The target is a DUF2958 domain-containing protein from the bacterial family Desulfovibrionaceae. Its site spreads across several strands and the helices and loops around them, mixing aromatic and aliphatic side chains with acidic ones.

Target sequence: MTTKSKGLVPRMPRLYETEDTPADEKLIWAHFFFGDSHWYAAEFDGKDTFFGYAVLNGDMMNSEWGYFSLAELTELKVGPFVVCVEDGWRVREFKEVMSERHGGGWNG

The binder is a nanobody (VHH), which starts as: QVQLVESGGGLVQPGGSLRLSCAASGFNLLYYIMNWVRQPPGKGLEWVSGISHFGNRTTYADSVEGRFTIIRDNDKKMVYLQMTSLKTEDTAVYYCAREKRMVTGFSGGEFDVEGQGTQVTVSS

The predicted pose of the binder on its target:
Amino acid sequence: MTTKSKGLVPRMPRLYETEDTPADEKLIWAHFFFGDSHWYAAEFDGKDTFFGYAVLNGDMMNSEWGYFSLAELTELKVGPFVVCVEDGWRVREFKEVMSERHGGGWNG
Amino acid sequence: QVQLVESGGGLVQPGGSLRLSCAASGFNLLYYIMNWVRQPPGKGLEWVSGISHFGNRTTYADSVEGRFTIIRDNDKKMVYLQMTSLKTEDTAVYYCAREKRMVTGFSGGEFDVEGQGTQVTVSS
Repeated sequence: MTTKSKGLVPRMPRLYETEDTPADEKLIWAHFFFGDSHWYAAEFDGKDTFFGYAVLNGDMMNSEWGYFSLAELTELKVGPFVVCVEDGWRVREFKEVMSERHGGGWNG
Repeated sequence: QVQLVESGGGLVQPGGSLRLSCAASGFNLLYYIMNWVRQPPGKGLEWVSGISHFGNRTTYADSVEGRFTIIRDNDKKMVYLQMTSLKTEDTAVYYCAREKRMVTGFSGGEFDVEGQGTQVTVSS
């Protein structure tokens, strides 16, 4: 298996495709953010609905897995500020993302 | 097709115990927070207990905390409610309900009560 074959998994899994993968090992394919709010996408239905992990307003204690809507994220605005997608996102395991970005500790 | 089938109810004396079961089919249980809700005679539905997708967080209504335990087994597609120290006010039809938790920025979700429920009657 060459290093290029890892780059040949170009699209996010559909809903339920990672059902056999433990939460901390699920790959995170995208990062949306707005201020201290973050949405980490693991699965996408191909249209609007993601399954992933959300940290709202920096509140790690109440952060959780759940569903979030592309349309609703796109509609979020406060003055000139909108939800952004992190450029150059590197796909890696959920636990790695949480350790890197939030110092570890997450809810199941 | 989506089904939630409750069982394990019955007639029990105050102070007794029961274990309710909820068998899920037609959907992937892992992707839902699961809840027990109950309907006492002549009253509306009231929430009893909930359990997170992976089972590591549980929540309980004040009236049952310390007496009831919610459990899920995602591999077997089962949710359970272990009830102890039952009181007459616990008499109700008990339903399991799945909850699609939305986390975009507006908390909450929709409860789906799909089954017929299971009757629990606590009477001396």

Residues are numbered sequentially along each chain, not by an antibody scheme. Every structure here, and every gain, loss or lack of change, is a computed estimate rather than a measurement. Each mutant is made from the running best, initially the starting design, and compared with it.

Y31F, in the binder's first variable loop (CDR1), is predicted to weaken binding. The tyrosine lies against target Y16, E19, E43 and F51, hydrogen bonding to E43 and the E19 backbone. Phenylalanine lacks only the hydroxyl, yet the mutant cannot be placed reliably, which suggests that those bonds help seat the loop.

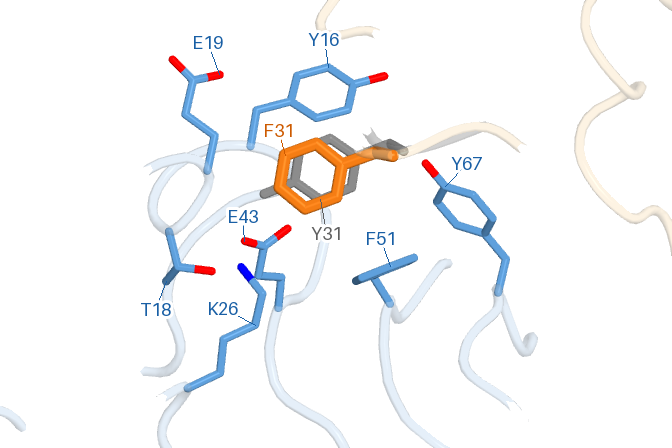
Y31F laid onto the earlier pose, with the old side chain gray, the new one orange and target residues, including Y16, E19, E43 and F51, blue. In every panel, a dashed line is a polar contact in that particular model; some don't hold up in repeat predictions, and the text doesn't count them.

Y31N underperforms in silico, again without a dependable pose. Asparagine can form hydrogen bonds, but it is probably too short to reach the tyrosine's partners, and it has no ring to set against the target's aromatics. The binder keeps Y31.

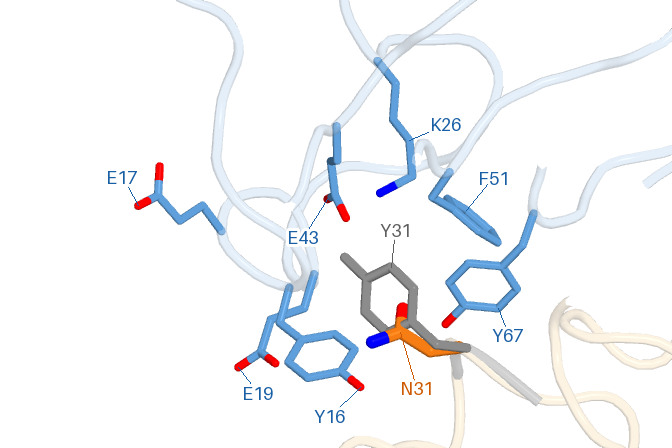
Y31N laid onto the earlier pose, near target Y16, E19, E43 and F51.

N28P, also in CDR1, brings a large predicted gain and becomes the running best. Asparagine touches target Y16 and hydrogen bonds to E19, whereas proline rests against both. Binder Y32 gains a hydrogen bond to target Y16, while binder Y31 loses its backbone bond to target Y67. The rigid ring may both cover this surface and steady the loop.

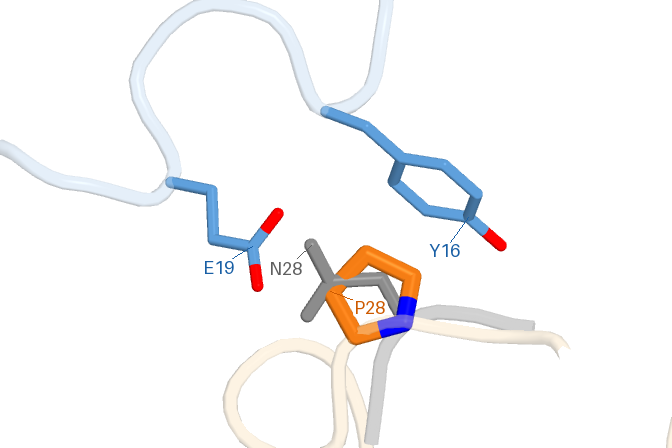
N28P beside target Y16 and E19.

G105F, in the third variable loop (CDR3), is predicted to bind better and is carried forward. Glycine only grazes target L56, but phenylalanine reaches target E72, L73 and L76. Burying a ring against two leucines plausibly outweighs the losses elsewhere: binder T104's packing against target E72, and binder R57's hydrogen bond to the target M61 backbone.

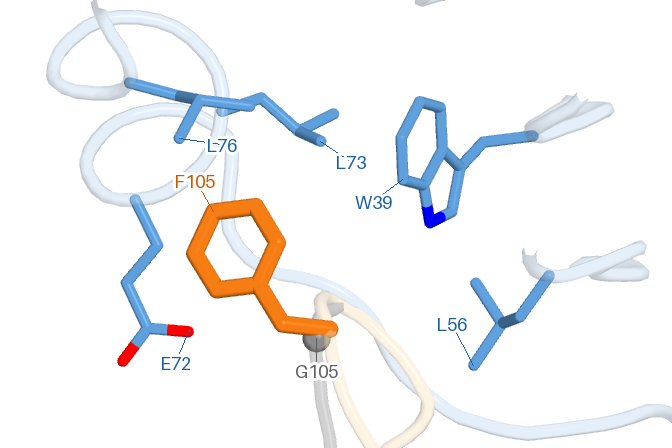
G105F with target L56, E72, L73 and L76.

With T104L, next door, predicted binding is reduced. The threonine hydroxyl hydrogen bonds to target E72 and the S69 backbone. Leucine keeps the backbone bond to target W39 and lies against F68, E72 and L73, but cannot replace those polar links. Binder V103 and F105 also lose some packing, perhaps through crowding.

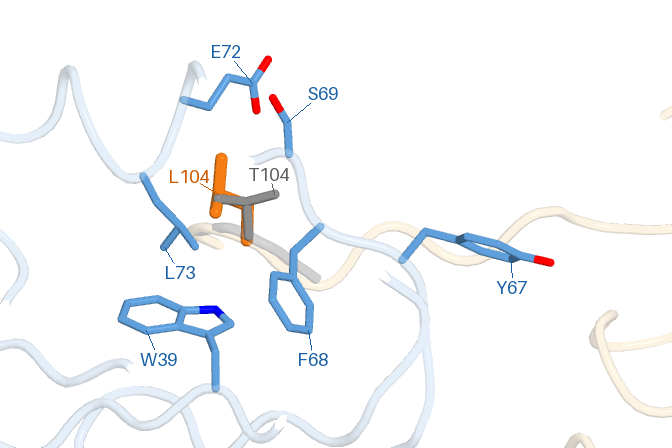
T104L among target W39, F68, S69, E72 and L73.

N56G, in the second variable loop (CDR2), outperforms the running best in silico and replaces it. Asparagine leans on G108, the target's terminal residue, which glycine hardly reaches. However, binder S52 gains a hydrogen bond to that residue's backbone, so removing a side chain may let the loop settle more favorably around the chain end.

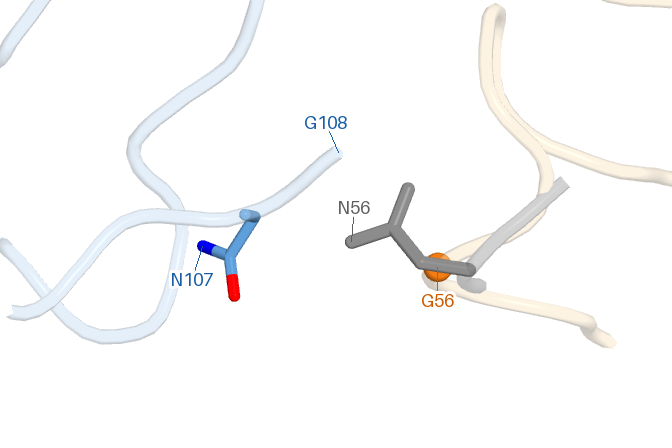
N56G near target N107 and G108.

P28S gives a predicted loss, so proline stays. Serine hydrogen bonds to target E19, as the original asparagine does, but gives up the packing against Y16 and E19. With both polar residues ranking below proline, shape and rigidity seem to count for more here than that bond.

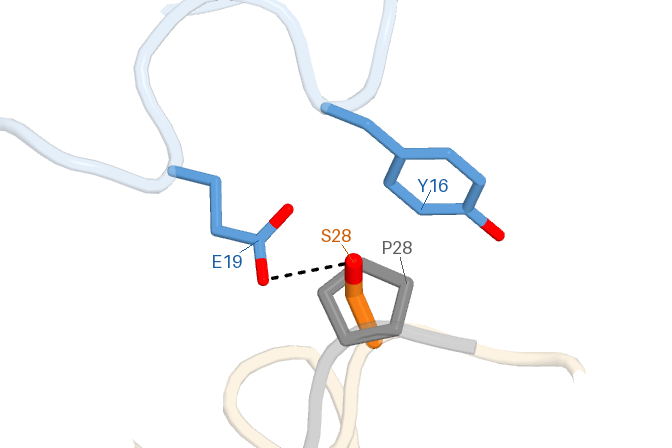
P28S beside target Y16 and E19.

M102G, in CDR3, is predicted to bind far worse. Methionine lies against target Y67, and glycine leaves almost nothing of that contact. Binder V103 loses its backbone bond to target W39. Target E64 loses its salt bridge to binder R101 and its hydrogen bond to binder S107, pairing with binder R57 instead. Such scattered changes suggest that a more flexible loop shifts out of place.

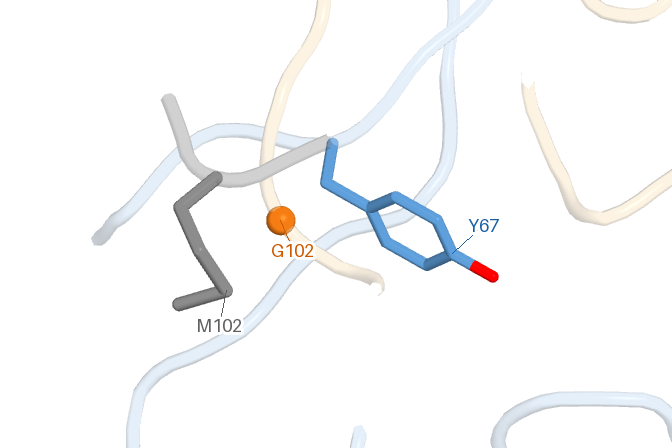
M102G at target Y67, with the old binder laid onto the new pose.

K100A produces a large predicted loss. The binder's lysine rests on target Y67, while alanine makes no lasting contact with the target. Binder R101's packing and binder S107's hydrogen bond, both with target E64, also disappear. The long hydrocarbon stem of lysine probably covers the tyrosine ring and supports the surrounding loop.

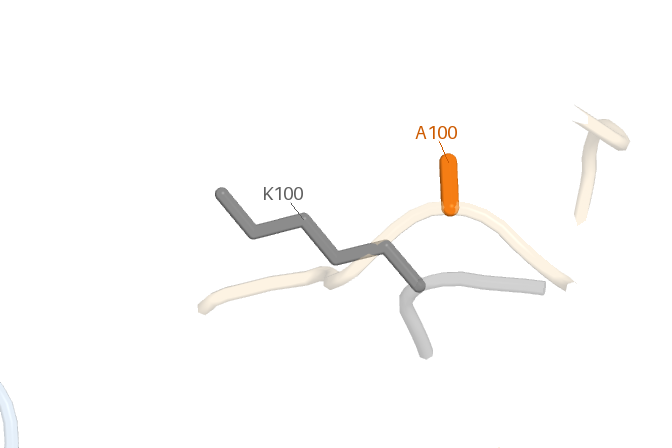
K100A with the old binder laid onto the new pose and no target residue close enough to draw.

G56Y is predicted to weaken binding. Tyrosine restores packing against target G108, binder F54 reaches target K26, and binder Y31 regains its backbone bond to target Y67. These added contacts do not explain the result. Since glycine ranks above both asparagine and tyrosine, CDR2 may need its small size or backbone freedom.

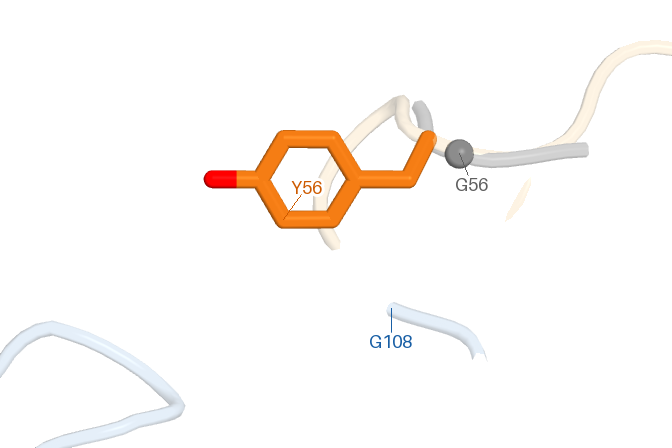
G56Y next to target G108.

R101P sharply reduces predicted binding. The binder's arginine forms a salt bridge with target E64 and pairs its backbone with that of target Y67, whereas the proline mutant has no trustworthy pose. Proline removes the charge and the amide hydrogen while restricting the backbone, and any of these could spoil pairing with a strand.

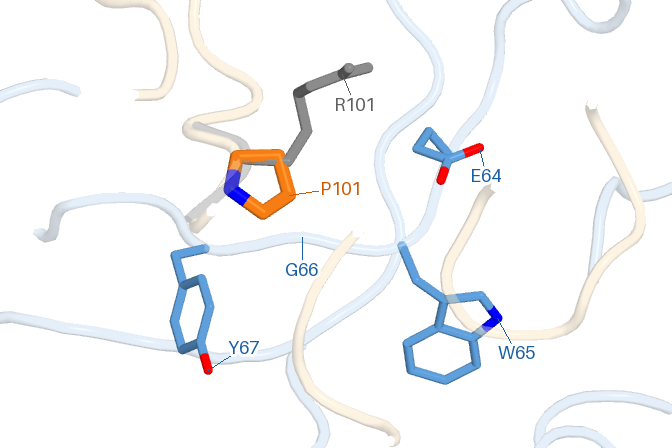
R101P alongside target E64, W65, G66 and Y67.

With K100F, predicted binding is essentially unchanged, and the running best keeps lysine. Phenylalanine covers target Y67 as lysine does. Nearby, binder M102 gains packing against target F68 and binder R101 loses packing against target E64. Read alongside the alanine mutant, this suggests that the position needs bulk more than positive charge.

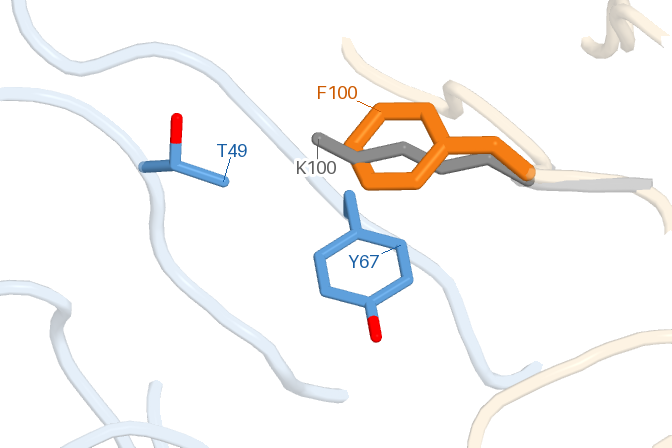
K100F with target T49 and Y67.

V103D underperforms by a wide margin in silico. The binder's valine nestles among target A54, E64, G66 and F68, with its backbone bonded to target W39 and Y67. No reliable pose emerges for aspartate. Burying a negative charge in this largely nonpolar hollow, beside a glutamate, is likely to be costly.

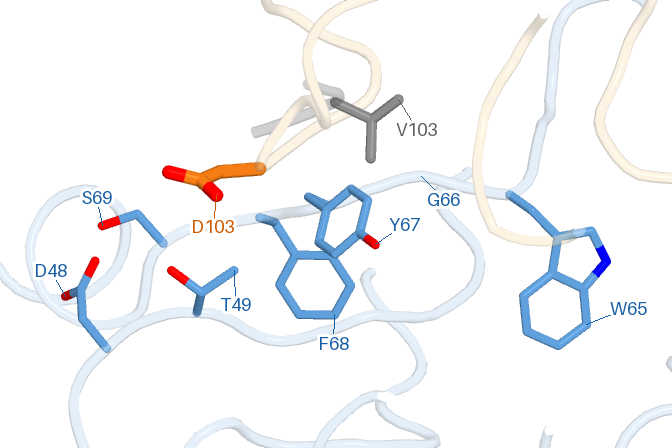
V103D laid onto the earlier pose, near target W65, G66, Y67 and F68.

M102I is predicted to bind worse. Isoleucine is hydrophobic and similar in size to methionine, but it only brushes target Y67. The longer, unbranched methionine apparently reaches the ring in a way that neither isoleucine nor glycine can.

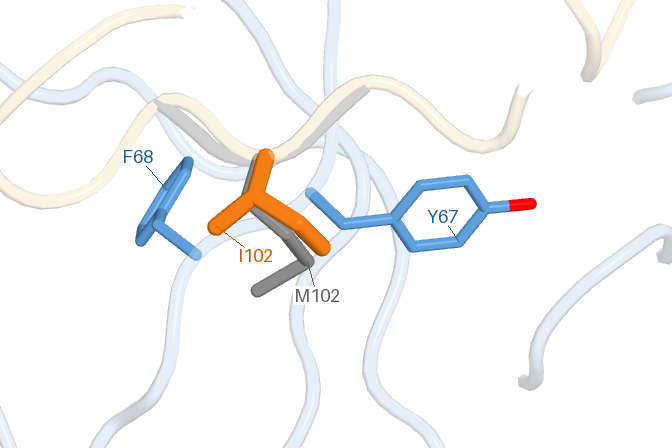
M102I beside target Y67 and F68.

T104P is predicted to weaken binding greatly. Threonine's hydrogen bonds to target W39, S69 and E72 vanish, and proline holds no stable contact in their place. Binder V103 also loses its bond to target W39, as does binder S107 to target E64. Unlike at binder position 28, the ring seems to impose an unsuitable backbone shape.

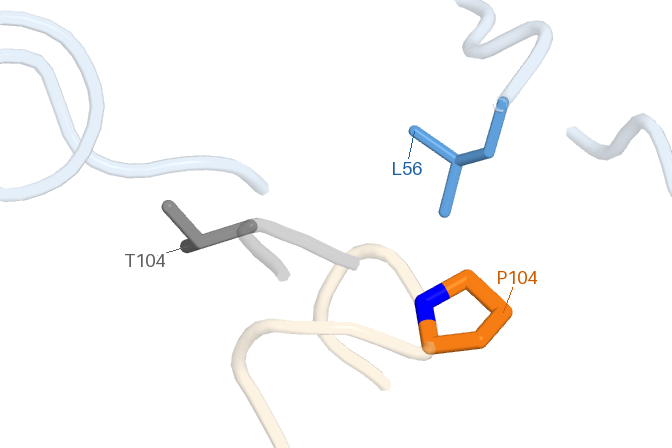
T104P near target L56, with the old binder laid onto the new pose.

T104V leads to a large predicted loss. Valine has nearly the shape of threonine and touches target F68 and E72, but makes none of its hydrogen bonds, and binder F105 loses contact with target E72. This points to the hydroxyl as the important feature. Leucine's milder loss may reflect its retained backbone bond to target W39.

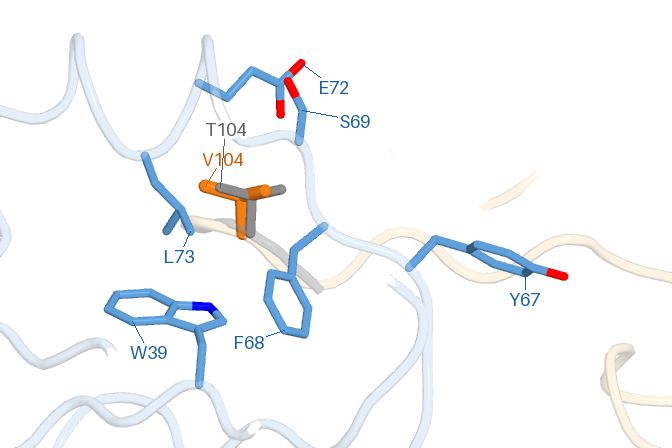
T104V among target W39, F68, S69, E72 and L73.

L30W, back in CDR1, leaves predicted binding about the same and is not kept. Leucine touches target E19, whereas tryptophan spreads over target A23, K26, F51 and W65, and binder F27 and Y31 add contacts. Meanwhile, binder H53 and F54 lose their hold on target F51 and W65, respectively. The large ring may mostly take over surface that CDR2 already covers.

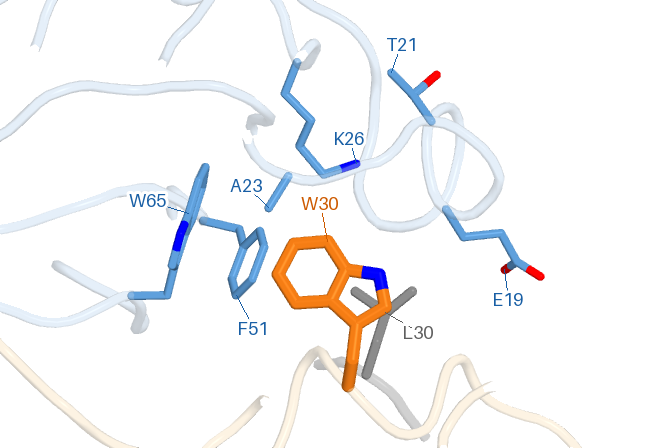
L30W with target E19, A23, K26, F51 and W65.

L30S improves predicted binding and becomes the running best. Serine gives up leucine's contact with target E19 and only skims F51, so its own contacts do not account for the gain. A backbone hydrogen bond appears between binder G56 and target G108, hinting at an indirect effect on how the loops sit.

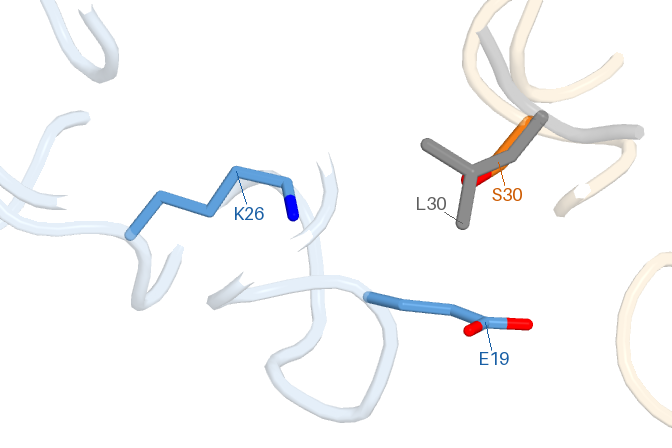
L30S near target E19 and K26.

The best design overall carries N28P/L30S/N56G/G105F. It is predicted to bind far better than the start, and its interface is modelled with confidence.

Its sequence is: QVQLVESGGGLVQPGGSLRLSCAASGFPLSYYIMNWVRQPPGKGLEWVSGISHFGGRTTYADSVEGRFTIIRDNDKKMVYLQMTSLKTEDTAVYYCAREKRMVTFFSGGEFDVEGQGTQVTVSS

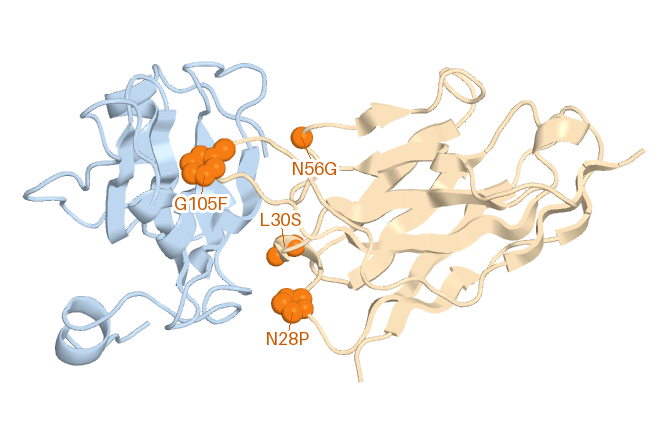
The whole final complex, with the target pale blue, the binder pale orange and the side chains changed by N28P/L30S/N56G/G105F as orange spheres.

Against this target, the predictions favor a CDR3 that pairs its backbone with the strand at target Y67 and hydrogen bonds to target W39. Along that binder loop, they favor a long or aromatic side chain at 100 and methionine at 102 to cover target Y67, arginine at 101 facing target E64, and a compact hydrophobe at 103. Threonine at 104 offers its hydroxyl to target S69 and E72, while phenylalanine at 105 covers target L73 and L76.

In the binder's other loops, the predictions favor proline at 28 against target Y16 and E19, and tyrosine at 31 for both its ring and its hydroxyl. Small residues do best at 30 and 56, where extra contact brings no predicted benefit. The edits to avoid are those that remove the hydroxyl at 31 or 104, shorten the side chains at 100 or 102, bury an acid at 103, or put proline at 101 or 104.